# Minibinder variants against a bacterial carrier domain

A serine in an Asp-Ser-Leu motif, where carrier domains typically bear their phosphopantetheine arm, marks this largely hydrophobic site. The target is a bacterial carrier domain-containing protein, possibly just one domain of it, and the binder is a 93-residue helical miniprotein. All structures and outcomes here are model predictions, untested by experiment.

Target sequence: MMTDLTPAADAEARILEWLLARNPELQAIPDDMDLIESRVIDSLDFMEFVFLLEEVTGRSNLLDGVSVDAFRSLAAIRSTFLAG

Starting binder: SPLENMTPAESRAWALRNVNQFIKIAELILIAYPSDEHAGTEAEILGYLEEYRRTGDVRVLEGARDRLRELAKKYPLFGGLERAVNKLIRQLN

Each candidate carries a binder mutation and is compared with the template, the best design so far.

1. Flagging Leu28 to Tyr in helix 1: probably looser than the template. The ring keeps target Phe46, Ser67, Val68 and Phe71 and hydrogen-bonds to the target's Val66 backbone. However, it gives up target Leu63, and binder Ala32 loses target Val68. The new bond apparently does not pay for the disturbed packing, and Leu28 stays.

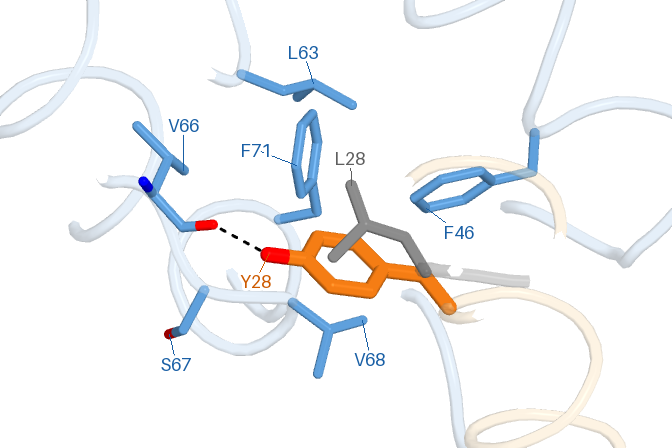
Leu28 to Tyr near target Phe46, Leu63 and Val66, with the old side chain gray, the new one orange and target residues blue. These views use one predicted model apiece and draw its polar contacts as dashes; the text follows the consensus of the predictions, so the two can differ.

2. With Ile25 to Leu in helix 1, the candidate likely ranks alongside the template. Both isomers touch target Phe46, Met47, Val50 and Leu63. Binder Gln21 trades its hydrogen bond with target Glu54 for bonds to target Asp64 and the Leu63 backbone, while binder Ala32 loses target Val68. These shifts may cancel, and the template is unchanged.

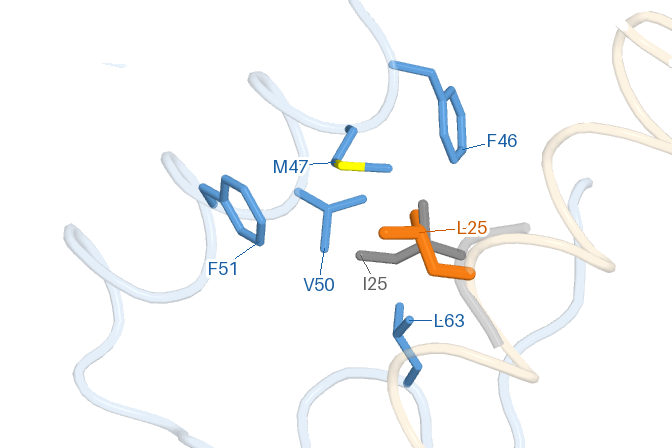
Ile25 to Leu among target Phe46, Met47, Val50 and Leu63.

3. Tagged Asp36 to Met, in the loop after helix 1; the binder is predicted to bind as before. A hydrogen bond to target Ser43 becomes a packing contact with the same residue, seemingly an even exchange. Asp36 stays.

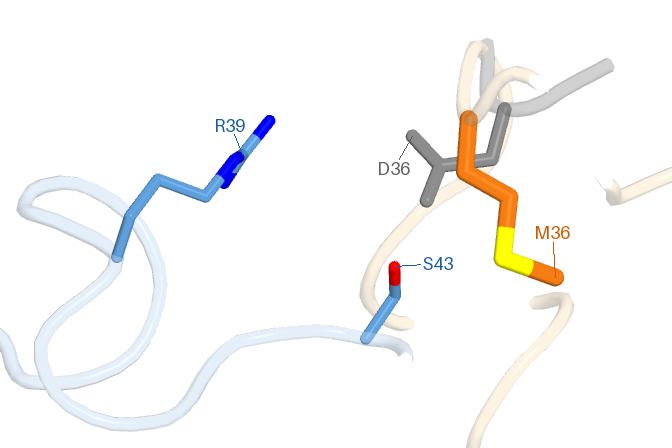
Asp36 to Met beside target Arg39 and Ser43.

4. Flagging Leu77 to Ala in helix 4: probably tighter than the template. Alanine still reaches target Leu44, and binder His38 and Phe78 now meet it too. Binder Gln21 moves from target Glu54 to Asn61. The smaller side chain may let its neighbours close around the target leucine. This candidate becomes the template.

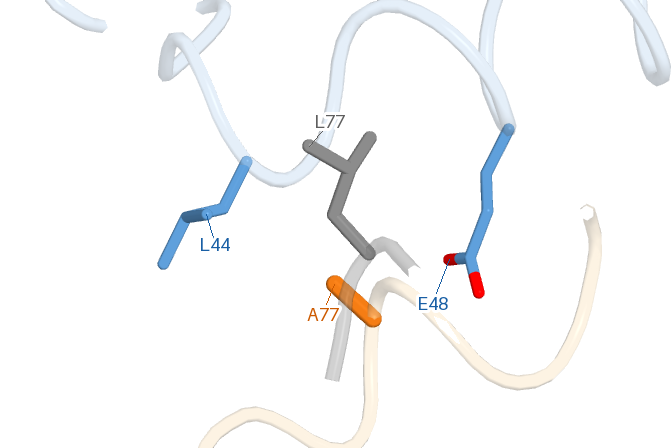
Leu77 to Ala near target Leu44 and Glu48, with the old binder laid onto the new pose.

5. With Leu28 to Tyr on the Ala77 template, the binder likely ranks lower. Tyrosine now hydrogen-bonds to the target's Ser67 backbone but again abandons target Leu63. Binder Lys24 loses its bond to the target's Val66 backbone, binder Ala32 leaves target Val68, and binder Asp36 loses a salt bridge with target Arg39. The ring seems too bulky here and is dropped.

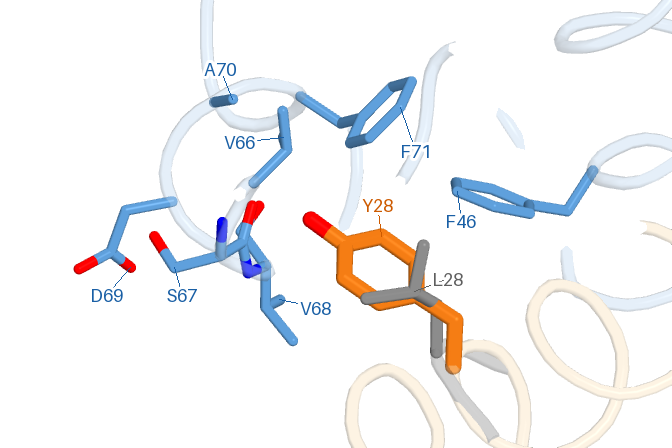
Leu28 to Tyr beside target Phe46, Ser67, Val68 and Phe71.

6. Tagged Glu42 to Phe in helix 2; the binder is now expected to bind more readily. Glutamate only grazes target Ser43, whereas phenylalanine rests against both that serine and target Leu44. A nonpolar ring plausibly suits the leucine better than a carboxylate does. Although binder Gln21 loses target Asn61 and binder Ile25 loses target Phe46, Phe42 is carried forward.

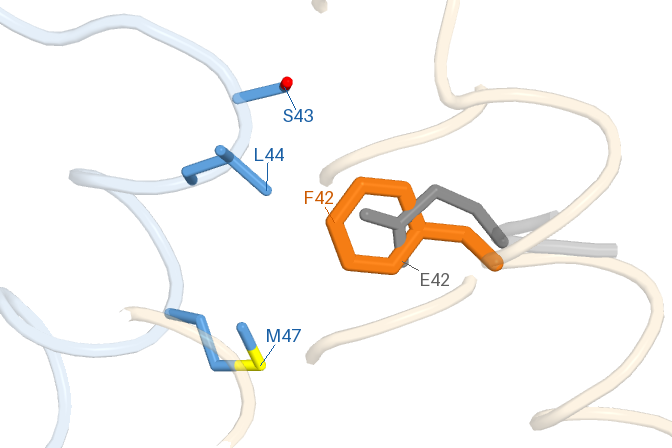
Glu42 to Phe near target Ser43, Leu44 and Met47.

7. Flagging Ile29 to Phe in helix 1: probably indistinguishable from the template. The ring keeps target Phe46 and adds target Ser43, but binder Phe42 lets go of that serine. Contact appears to be redistributed more than enlarged, and Ile29 remains.

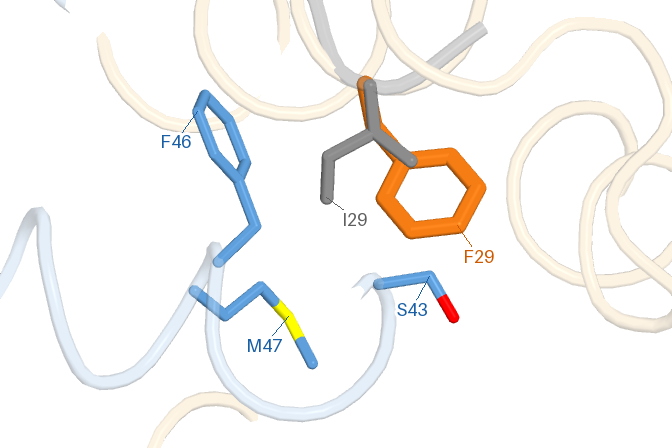
Ile29 to Phe beside target Ser43, Phe46 and Met47.

8. With Ile29 to Gln, the candidate likely ranks level with the template. Glutamine lies against target Phe46 and hydrogen-bonds to the target's Ser43 backbone. Binder Ile25 gains target Phe46 and Phe51, while binder Phe42 again loses the serine. The cost of stripping water from an amide may offset the gains. The mutation is not kept.

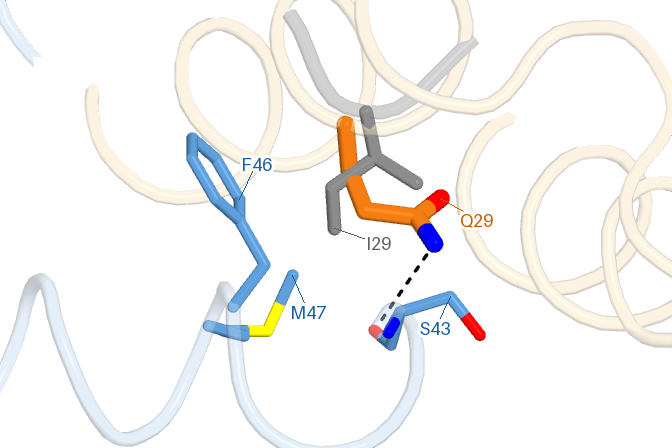
Ile29 to Gln beside target Ser43, Phe46 and Met47.

9. Tagged Tyr33 to Thr, in the loop after helix 1; predicted binding is now far weaker. Tyrosine spans target Ile36, Arg39, Asp42, Ser43 and Phe46 and hydrogen-bonds to the target's Ile41 backbone. Threonine merely brushes target Ile36 and Ser43. Binder Ile31, Ala77 and Leu81 also lose target Val68, Leu44 and Met47, respectively, suggesting that the ring helps seat the whole binder. Tyr33 stays.

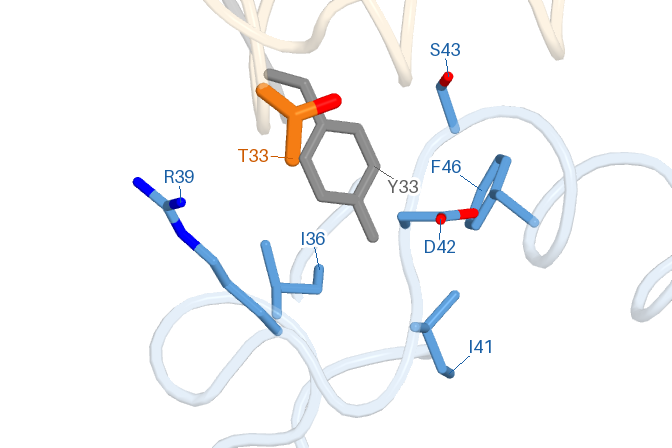
Tyr33 to Thr among target Ile36, Arg39, Ile41, Ser43 and Phe46.

10. Flagging Ala84 to Lys in helix 4: probably tighter than the template. Alanine has no lasting contact with the target, but lysine reaches target Phe51, which binder Ile25 now touches as well. Lysine's long hydrocarbon stem can cover an aromatic ring while its charged tip stays exposed, a possible source of the gain. Lys84 joins the template.

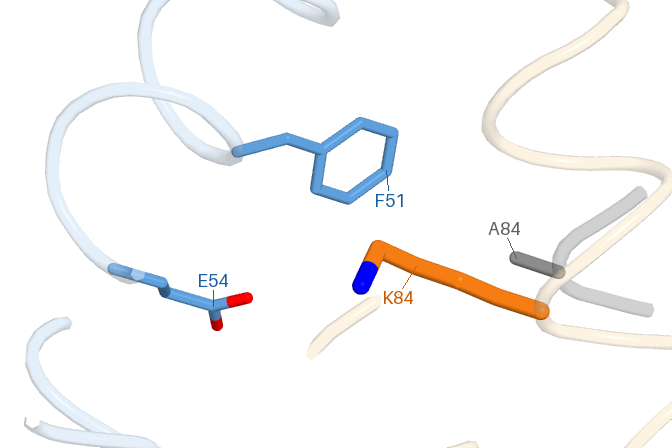
Ala84 to Lys near target Phe51 and Glu54.

11. With Ile25 to Leu on the template carrying Phe42, Ala77 and Lys84, the binder likely ranks higher. Leucine retains target Met47, Val50 and Phe51 and exchanges target Leu63 for Phe46. Binder Gln21 gains hydrogen bonds to target Asp64 and the Leu62 and Leu63 backbones. Similar bonds accompany the neutral result in candidate 2, so the benefit seems to depend on the intervening mutations. Leu25 is kept.

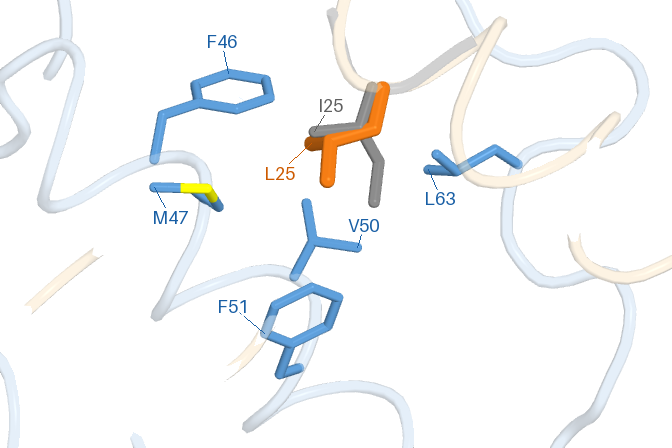
Ile25 to Leu among target Phe46, Met47, Val50, Phe51 and Leu63.

12. Tagged Ile29 to Leu; the binder is expected to bind as before. Either isomer covers target Ser43, Phe46 and Met47, consistent with a tolerant position. Binder Tyr33 stops packing against target Ile41 and binder Leu81 leaves target Met47, at no evident cost. The template keeps Ile29.

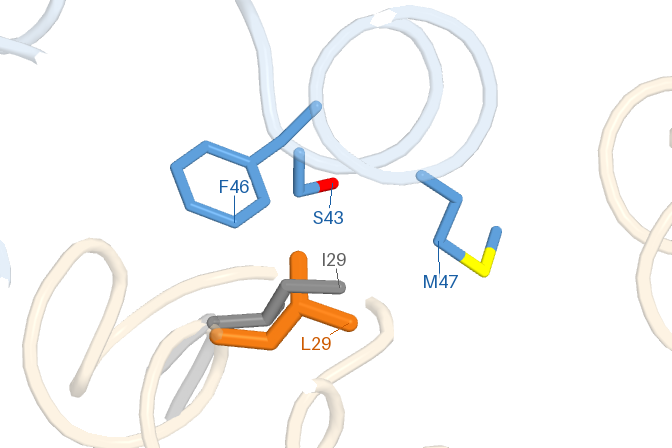
Ile29 to Leu beside target Ser43, Phe46 and Met47.

13. Flagging Phe78 to Met in helix 4: probably looser than the template. Phenylalanine bridges target Leu44 and Met47, whereas methionine reaches only the latter. Binder Phe42 also loses target Met47. A rigid ring may organize this hydrophobic cluster better than a flexible chain, and Phe78 stays.

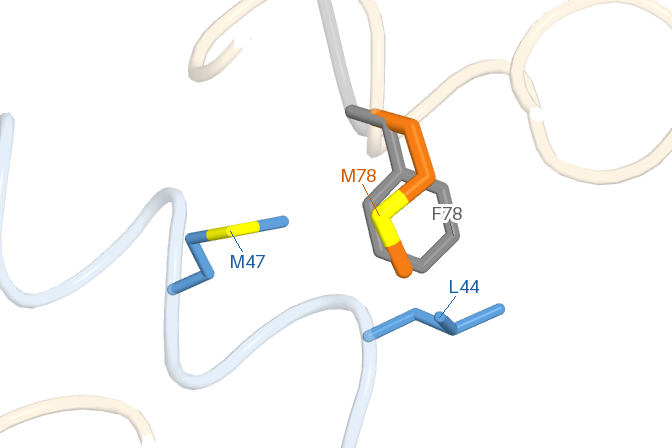
Phe78 to Met near target Leu44 and Met47.

14. With Tyr33 to Phe, the candidate likely ranks alongside the template. Removing the hydroxyl costs the bond to the target's Ile41 backbone and the contact with target Arg39, but the other packing survives. Set against the threonine result, this suggests that the ring supplies most of the residue's value. Tyr33 remains.

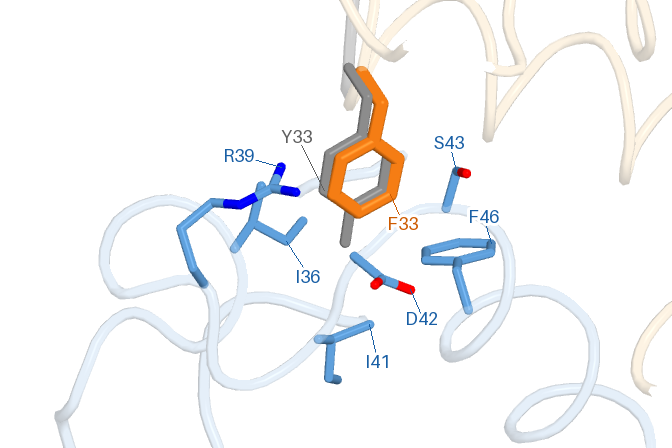
Tyr33 to Phe among target Ile36, Arg39, Ile41, Ser43 and Phe46.

15. Tagged Ala32 to Trp in helix 1; the binder is now predicted to bind less readily. Tryptophan keeps target Ile36 and Val68 and adds target Phe46 and Phe71. Meanwhile, binder Leu28 loses target Leu63 and Ser67, and binder Ile29 loses target Met47. The large indole probably makes its contacts at its neighbours' expense. Ala32 stays.

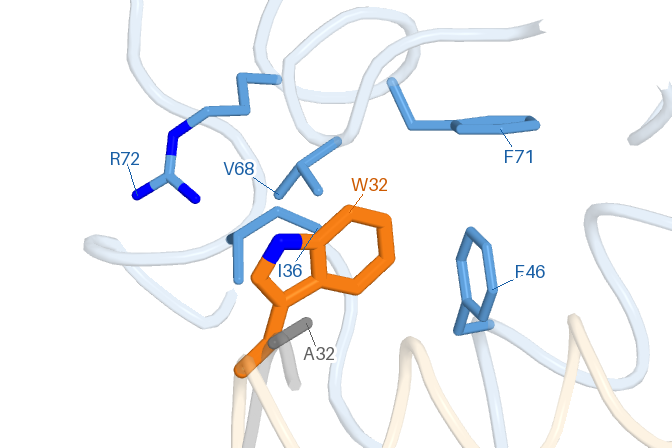
Ala32 to Trp among target Ile36, Phe46, Val68 and Phe71.

16. Flagging Asp36 to Phe: probably looser than the template. The ring touches target Ser43 and Leu44 but forfeits aspartate's salt bridge with target Arg39 and hydrogen bond to the serine. Binder Tyr33 loses packing with target Arg39 and Ile41, and binder Phe42 with target Ser43. Since methionine is tolerated on the starting template, ring bulk may matter as well as lost charge. Asp36 is retained.

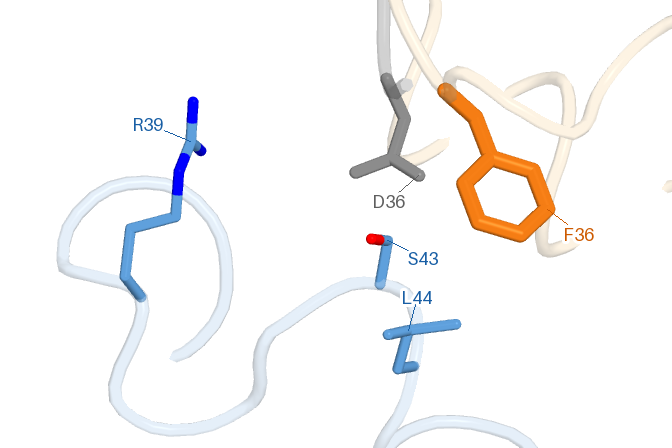
Asp36 to Phe beside target Arg39, Ser43 and Leu44.

The best design overall is candidate 11, which combines Ile25 to Leu, Glu42 to Phe, Leu77 to Ala and Ala84 to Lys. Its predicted binding ranks far above that of the start, and its interface is modelled with confidence.

Final binder: SPLENMTPAESRAWALRNVNQFIKLAELILIAYPSDEHAGTFAEILGYLEEYRRTGDVRVLEGARDRLRELAKKYPAFGGLERKVNKLIRQLN

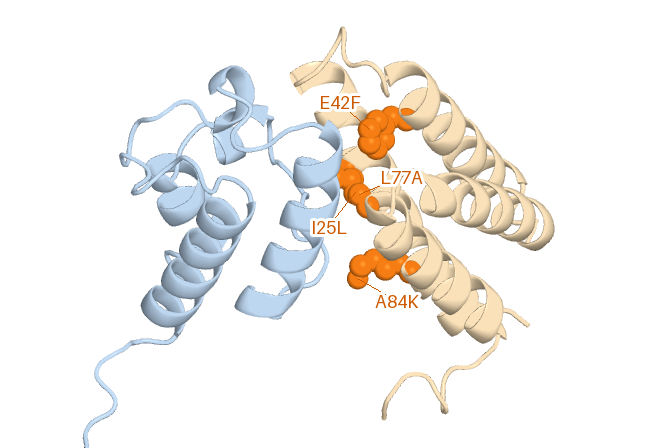
The final complex, with the target pale blue, the binder pale orange and side chains that differ from the start as orange spheres.

Against this target, the predictions favor aliphatic side chains along binder helix 1: Leu25 over target Phe46, Met47, Val50 and Phe51, Leu28 reaching target Leu63 and Val68, and a small Ala32. Binder position 33 calls for an aromatic ring, either Tyr or Phe, while position 29 accepts Ile, Leu, Phe or Gln. Around target Leu44, the preferred binder arrangement is Phe42 and Phe78 with a compact Ala77. Polar contacts complete the modelled interface, pairing binder Gln21, Asp36 and Lys84 with target Asp64, Arg39 and Glu54, respectively, with the lysine also covering target Phe51.

The predictions disfavor bulky aromatics at binder positions 28, 32 and 36, and the loss of the ring at 78 or, above all, at 33.